Review of a minibinder against the head-to-tail stopper

The starting design was a helical minibinder of 94 residues that lay against its target, the head-to-tail stopper, mainly along its third helix. All structures and binding outcomes described here were predicted by computation, and none was measured.

Target: MIDEAVLPHLVDVLTAGTRTDRYGNEVEDWASPSRQSARAWMQQQTSAEETDQRNAQIGEWTLICNPVDVDGNPLAVTGASRVEWNSSTFEVAGPAGPAWSPEELHHYEVRLRVVEG

Starting design: SKMSKKELEKVKNKFRKIEKRLKKKIKKGLSPKEGMKEAKKAMKEVKKIMKEALKNFDPDDENMKELMIYYDRMMNYLQFQYRLFEMLEKEKNQ

Predicted complex (target, then binder):
Amino acid sequence: MIDEAVLPHLVDVLTAGTRTDRYGNEVEDWASPSRQSARAWMQQQTSAEETDQRNAQIGEWTLICNPVDVDGNPLAVTGASRVEWNSSTFEVAGPAGPAWSPEELHHYEVRLRVVEG
Amino acid sequence: SKMSKKELEKVKNKFRKIEKRLKKKIKKGLSPKEGMKEAKKAMKEVKKIMKEALKNFDPDDENMKELMIYYDRMMNYLQFQYRLFEMLEKEKNQ
């Protein structure tokens, strides 16, 4: 695991619940999401604003964090997760990427996209 | 040539010693620039050991495949340590 003392940011990772719609399908339910706080390093990857100022692309980010939340519980990061940090909301933009040390899971690197709001 | 389980563990132990040495230095305190240098040094040592293993053993051998996975994880870990120190160096200068 990364030493939390060097991780400069505190983020919240939100996971939707599920509900069954009228057709029997499981769908996402954001009425009462679960929330886990984690020490993290939020990195903005590319400033799309520098390449096309008429497109208000907000940029892509990478979440770097440990596989545990601040309480020591396993951190759930899925394709349906959202991340809140610095008054912004981000959605997961690709597969959650486990990063391994030789004998164990070391940390996550997760691609994010800012959600326009 | 086939790699025995004993030979696999011997090479893994060489990697573990390099990782342990780096972790000890980090715990004692390294400046960001010193950390970048030590991570690169460890990567060079790990690469040298892996090159030697590839000369002596068949890459299709099952224990050699396990070693290649271990090597990839070790290199990714060391590259991450380099990136972390590089980020800390940039923040120090802001």
């Amino acid at each position: 695991m990364i030493d939390e003392a060097v991780l400069p940011h505190l983020v919240d990772v939100l996971t939707a619940g599920t509900r069954t719609d009228r057709y029997g399908n499981e769908v996402e339910d954001w009425a009462s999401p679960s929330r886990q706080s984690a020490r993290a390093w939020m990195q903005q990857q590319t400033s799309a604003e520098e390449t096309d100022q008429r497109n208000a692309q907000i940029g892509e980010w990478t979440l770097i964090c440990n596989p545990v939340d601040v309480d020591g519980n396993p951190l759930a990061v899925t394709g349906a997760s959202r991340v809140e940090w610095n008054s912004s909301t981000f959605e997961v933009a690709g597969p959650a990427g486990p990063a391994w040390s030789p004998e164990e899971l070391h940390h996550y690197e997760v691609r994010l996209r800012v959600v326009e709001g | 040539s086939k790699m025995s389980k004993k030979e696999l563990e011997k090479v893994k132990n060489k990697f573990r010693k390099i990782e342990k040495r780096l972790k000890k230095k980090i715990k004692k305190g390294l400046s960001p620039k010193e950390g970048m240098k030590e991570a690169k040094k460890a990567m060079k040592e790990v690469k040298k050991i892996m090159k030697e293993a590839l000369k002596n053993f068949d890459p299709d051998d099952e224990n050699m495949k396990e070693l290649m996975i271990y090597y990839d994880r070790m290199m990714n870990y060391l590259q991450f340590q380099y990136r972390l120190f590089e980020m800390l160096e940039k923040e120090k200068n802001q």

Early in that helix, binder Tyr70, Arg73, Met74 and Tyr77 met the target's strand and loop segment from Trp100 to His106. Further along, binder Phe80, Leu84 and Met87 covered a largely nonpolar surface that included target Ile2, Val6, Trp41 and Ile64. Salt bridges joined binder Arg83 to target Glu109, and binder Arg16, on the first helix, to target Glu103. Each candidate below edited the binder in the working design, meaning the best design up to that point.

1. Phe80 to Tyr, with Glu91 to Lys, greatly reduced predicted binding. Phe80 had sat among target Ile2, Ile64, His106 and His107, while Glu91 only grazed target Pro8. The candidate could not be placed reliably on the target. Burying a hydroxyl beside the isoleucines may have been costly, though the edits were not tested separately.

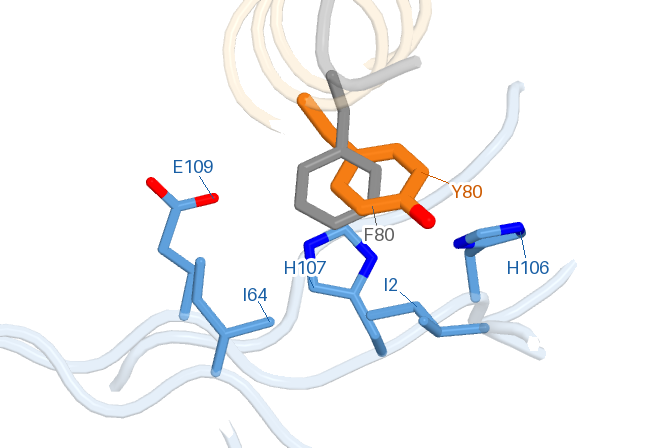
Binder Phe80 to Tyr among target Ile2, Ile64, His106 and His107, with the old side chain gray, the new one orange and target residues blue. Each close-up shows one of several predicted models, with close polar atoms joined by dashes; only those that persist from model to model count as bonds in the text.

2. Arg73 to Tyr and Tyr77 to Asn made a far poorer predicted binder. Arg73 had lain along target Trp100, Ser101 and Pro102, and Tyr77 against target Ser101 and His106. No dependable bound arrangement emerged. A rigid ring in place of flexible arginine, a short amide in place of tyrosine, or both may have spoiled the fit.

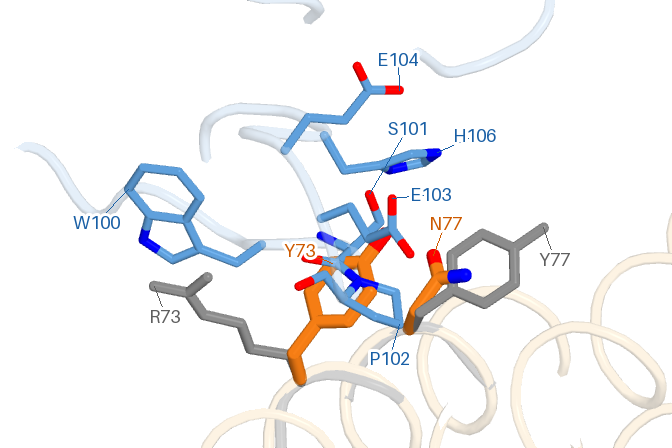
Binder Arg73 to Tyr and Tyr77 to Asn, overlaid on the earlier design's pose, near target Trp100, Ser101, Pro102 and His106.

3. Glu89 to Asp and Lys92 to Glu left predicted binding essentially unchanged. Both positions lay late in the third helix, and neither held a lasting contact with the target before or after. That probably explains why a shorter acid and a reversed charge were tolerated. The edits were not kept.

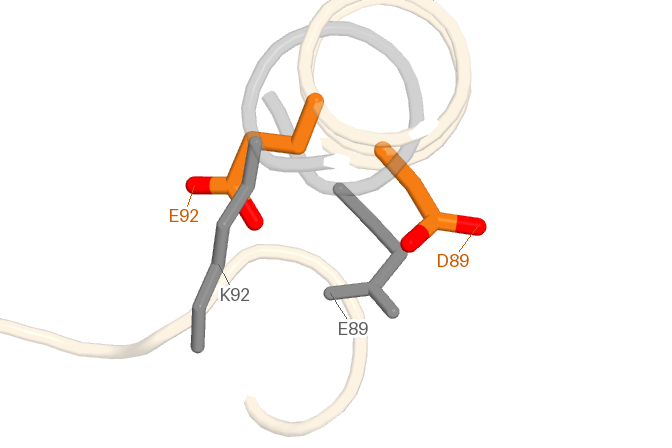
Binder Glu89 to Asp and Lys92 to Glu, with no target residue near enough to show.

4. Tyr70 to Met together with Phe80 to Met was computed to be strongly unfavorable. Tyr70 had rested on target Pro102 and Glu103 and hydrogen-bonded to the latter, while Phe80 had filled the site by target Ile2 and Ile64. The candidate's placement was uncertain. Methionine offers neither a flat ring nor a hydroxyl, and either loss could have mattered.

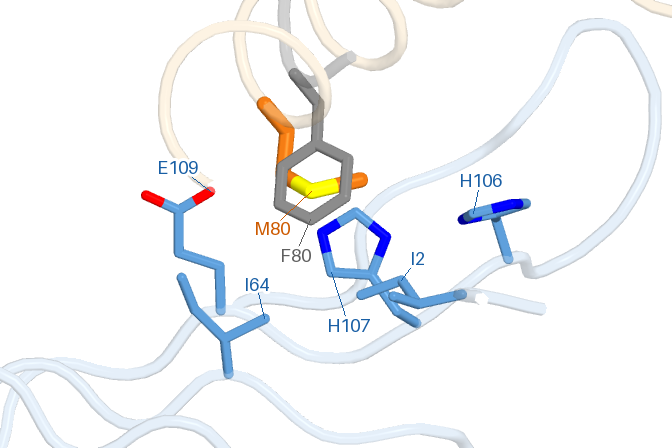
Binder Phe80 to Met beside target Ile2, Ile64, His106 and His107.

5. With Leu88 to Ile and Glu91 to Lys, predicted binding improved. Leu88 had only brushed target Val6, whereas Ile88 settled against both Val6 and Trp41. Glu91 had been marginally in reach of target Pro8, and Lys91 now leaned on target Trp41. Binder Met87 also gained contact with target Ile64. Isoleucine's branch near the backbone and lysine's long, positively tipped chain plausibly both suited the tryptophan ring, but their shares could not be separated. Both edits entered the working design.

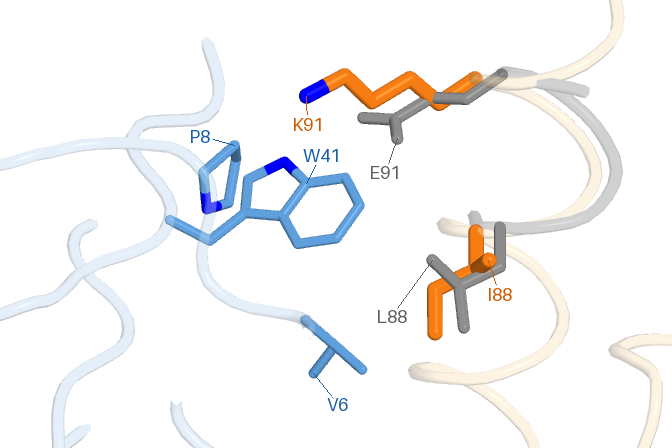
Binder Leu88 to Ile and Glu91 to Lys near target Val6, Pro8 and Trp41.

6. Leu84 to Ala and Lys91 to Leu sharply reduced predicted binding. Leu84 had spanned target Val6 and Trp41, but alanine scarcely reached Val6. Leu91 made no consistent contact where lysine had met target Trp41, and binder Ile88 lost its hold on that ring too. Uncovering the tryptophan was the likely cost, and both edits may have contributed.

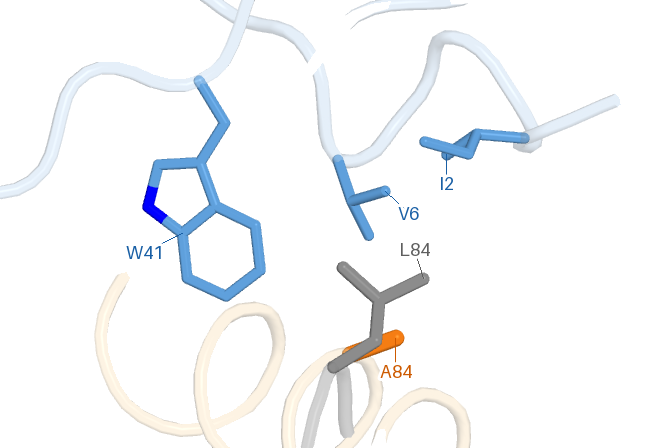
Binder Leu84 to Ala facing target Ile2, Val6 and Trp41.

7. Glu19 to Gln and Val46 to Ala gave a better predicted binder. On the first helix, Glu19 had skimmed target Pro102, and Gln19 lightly touched Ser101 as well. Position 46, on the second helix, had no stable target contact in either form. These contacts did not explain the gain, although removing a negative charge near target Glu103 might have helped. Both edits were carried forward.

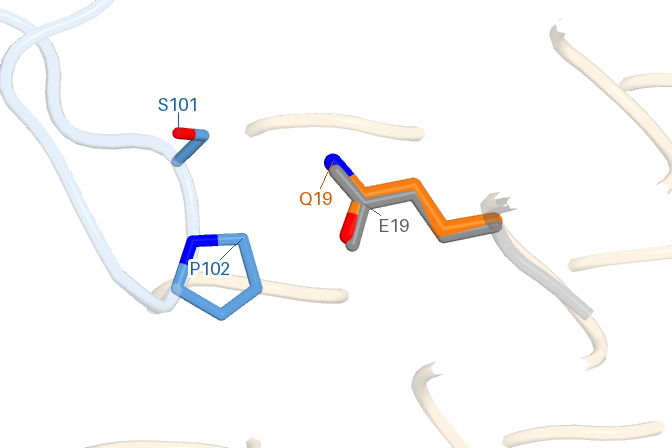
Binder Glu19 to Gln next to target Ser101 and Pro102.

8. Arg16 to His plus Tyr70 to His was computed to be highly unfavorable. Both original residues had engaged target Glu103, arginine through a salt bridge and tyrosine through a hydrogen bond. The prediction gave no trustworthy position for this candidate. Histidine is shorter than either and mostly uncharged, so it probably could not hold the glutamate in the same way.

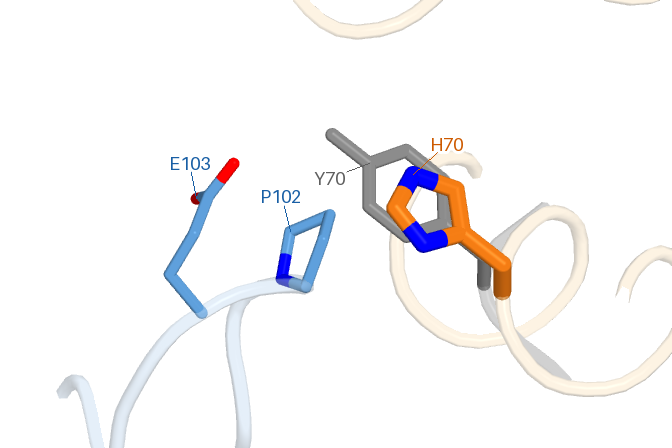
Binder Tyr70 to His by target Pro102 and Glu103.

9. Ala42 to Ser and Lys92 to Glu improved predicted binding. Neither position 42, on the second helix, nor position 92 engaged the target steadily before or after, so the contacts offered no explanation. Lys92 to Glu had been part of a neutral pair in candidate 3, which hinted at a role for Ser42, but the background and partner edit differed. The working design took on both edits.

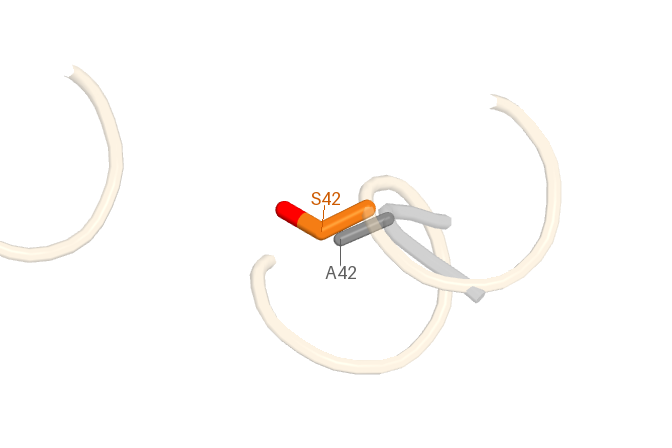
Binder Ala42 to Ser, with no target residue within drawing range.

10. Tyr77 to Asn with Leu84 to Phe produced a much poorer predicted binder. Asn77 stayed against target His106 and hydrogen-bonded to it, but gave up Ser101. Phe84 kept target Val6 and Trp41 and added Ile2 and Ile64, and binder Gln19 drew closer to target Pro102. However, binder Tyr70 lost its hydrogen bond to target Glu103, and binder Phe80 and Lys91 parted from target His106 and Pro8, respectively. The changed side-chain sizes may have shifted the helix, buying local contacts at the expense of the overall fit.

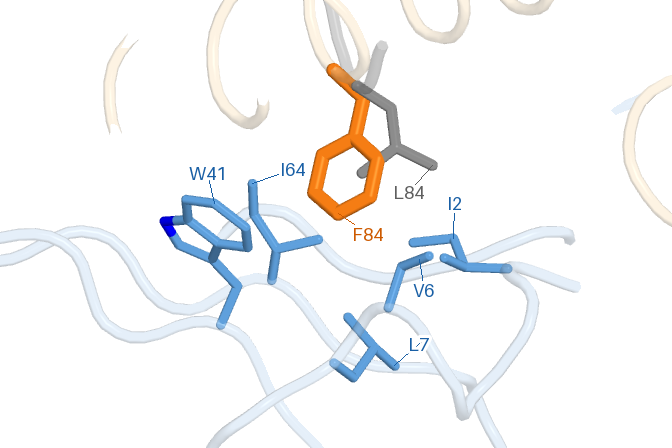
Binder Leu84 to Phe amid target Ile2, Val6, Trp41 and Ile64.

11. After Met74 to Pro and Leu84 to Ile, predicted binding was heavily reduced. Met74 had contacted target Pro102, and Leu84 target Val6 and Trp41. No reliable complex was obtained. Proline lacks the backbone hydrogen-bond donor that a helix needs and was the likelier culprit, though isoleucine's different branching could not be cleared.

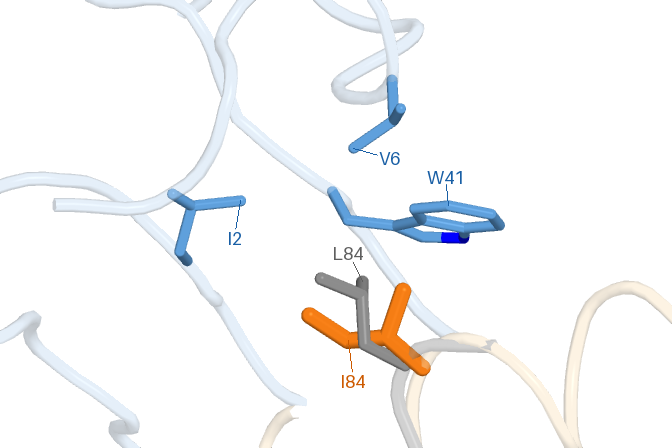
Binder Leu84 to Ile, superimposed on the earlier design's pose, with target Ile2, Val6 and Trp41.

12. Arg16 to His and Met87 to Tyr were together computed to be very unfavorable. The salt bridge from Arg16 to target Glu103 dwindled to a faint touch from histidine. Met87 had fitted against target Trp41, Gln43 and Ile64, whereas Tyr87 met Pro8 and Trp41. Binder Ile88 and Lys91 both lost target Trp41, and Lys91 lost Pro8 too, although binder Gln19 gained firmer contact with target Pro102. The bulky ring may have displaced its neighbors, compounding the lost charge pair.

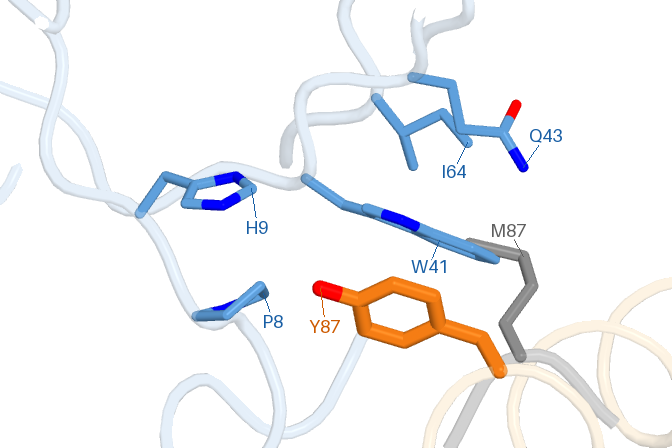
Binder Met87 to Tyr near target Pro8, Trp41, Gln43 and Ile64.

13. Arg73 to Val and Tyr77 to Leu yielded a far poorer predicted binder. Val73 retained target Ser101 and Pro102 but no longer reached Trp100, while Leu77 kept tyrosine's partners, target Ser101 and His106. Further away, binder Phe80, Leu84 and Lys91 lost target His106, Val6 and Pro8, respectively, and binder Ile26 picked up target Asp3. Such scattered changes suggested that the smaller side chains let the binder tilt.

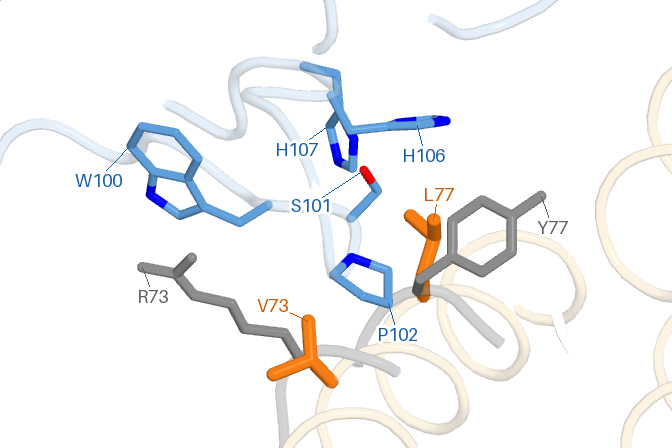
Binder Arg73 to Val and Tyr77 to Leu alongside target Trp100, Ser101, Pro102 and His106.

14. Leu84 to Pro with Met87 to Tyr severely reduced predicted binding. Between them, the original residues had covered target Val6, Trp41, Gln43 and Ile64. The candidate had no well-defined seat on the target. Proline probably distorted the contact helix, but Tyr87 had also featured in the poor result of candidate 12 and may have shared the blame.

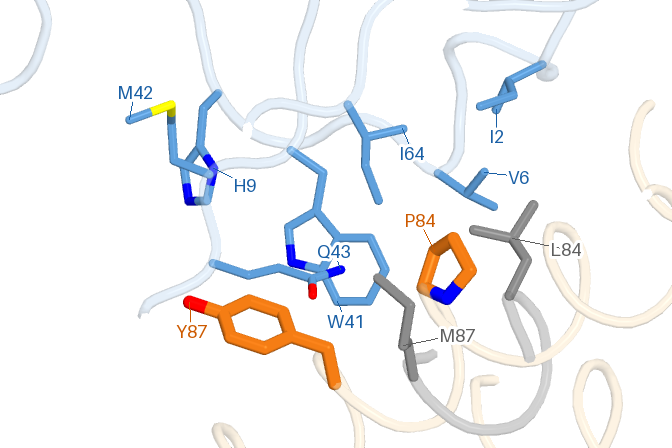
Binder Leu84 to Pro and Met87 to Tyr opposite target Val6, Trp41, Gln43 and Ile64.

15. Arg73 to His and Phe80 to His made a pair computed to be strongly unfavorable. Arg73 had reached target Trp100 and its neighbors, and Phe80 had nestled by target Ile2 and Ile64. The new placement was too uncertain for contacts to be read. As with tyrosine and methionine earlier, histidine may have been a poor substitute for a fully nonpolar ring at position 80, though each came with a second edit.

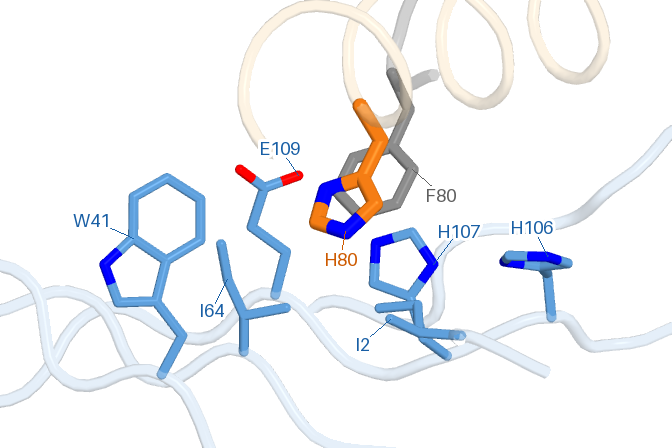
Binder Phe80 to His surrounded by target Ile2, Ile64, His106 and His107.

16. With Gln19 to Tyr and Arg73 to Ile, predicted binding was about the same. Where glutamine had made only glancing contact, Tyr19 hydrogen-bonded to target Ser101 and lay across Ser101, Pro102 and Glu103. Ile73 kept target Trp100 and Ser101 but released Pro102, which binder Tyr77 took up. Target Glu103 gained a salt bridge to binder Lys23 while losing its salt bridge to binder Arg16 and its hydrogen bond and packing with binder Tyr70. Gains and losses apparently balanced, and the edits were not adopted.

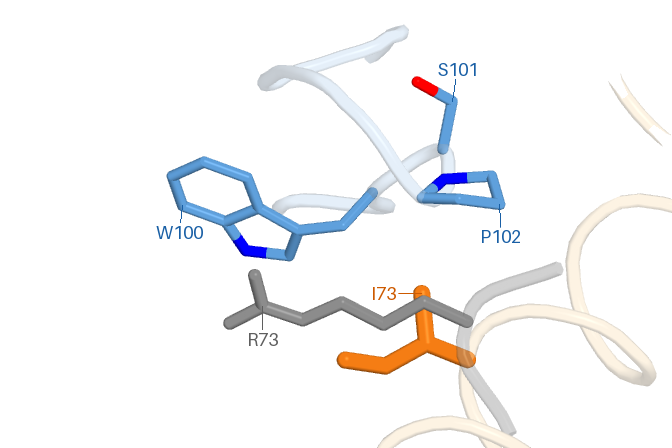
Binder Arg73 to Ile against target Trp100, Ser101 and Pro102.

The best design overall was candidate 9, which carried Glu19 to Gln, Ala42 to Ser, Val46 to Ala, Leu88 to Ile, Glu91 to Lys and Lys92 to Glu. It was a far better predicted binder than the start, and its interface was modelled with confidence.

Final design: SKMSKKELEKVKNKFRKIQKRLKKKIKKGLSPKEGMKEAKKSMKEAKKIMKEALKNFDPDDENMKELMIYYDRMMNYLQFQYRLFEMIEKKENQ

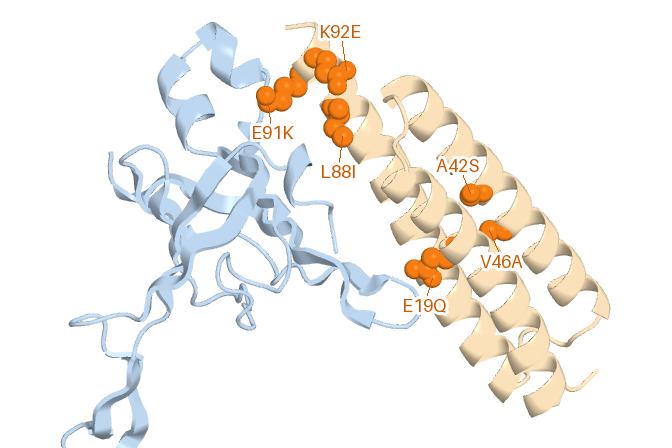
The whole final complex, with the target pale blue, the binder pale orange and side chains that differ from the start as orange spheres.

Because edits came in pairs, the preferences at single positions remained inferences. The predictions favored an unbroken helix covering the target's nonpolar surface, with binder Phe80 against target Ile2 and Ile64, and medium-sized nonpolar side chains (binder Leu84, Met87 and Ile88) around target Trp41, flanked by binder Lys91. Along the target's Trp100 to His106 segment, they favored binder Tyr77 and a side chain at 73 able to reach target Trp100, as arginine and isoleucine did. They also favored a positive partner for target Glu103, supplied by binder Arg16 and supported by a hydrogen bond from binder Tyr70. Binder Met74 on target Pro102 and binder Arg83 on target Glu109 completed the interface, though the first was only exchanged for proline and the second was never varied. The predictions argued against proline in the contact helix, histidine at 16, smaller residues at 77, replacement of Phe80 or Leu84, and a bulky ring at 87.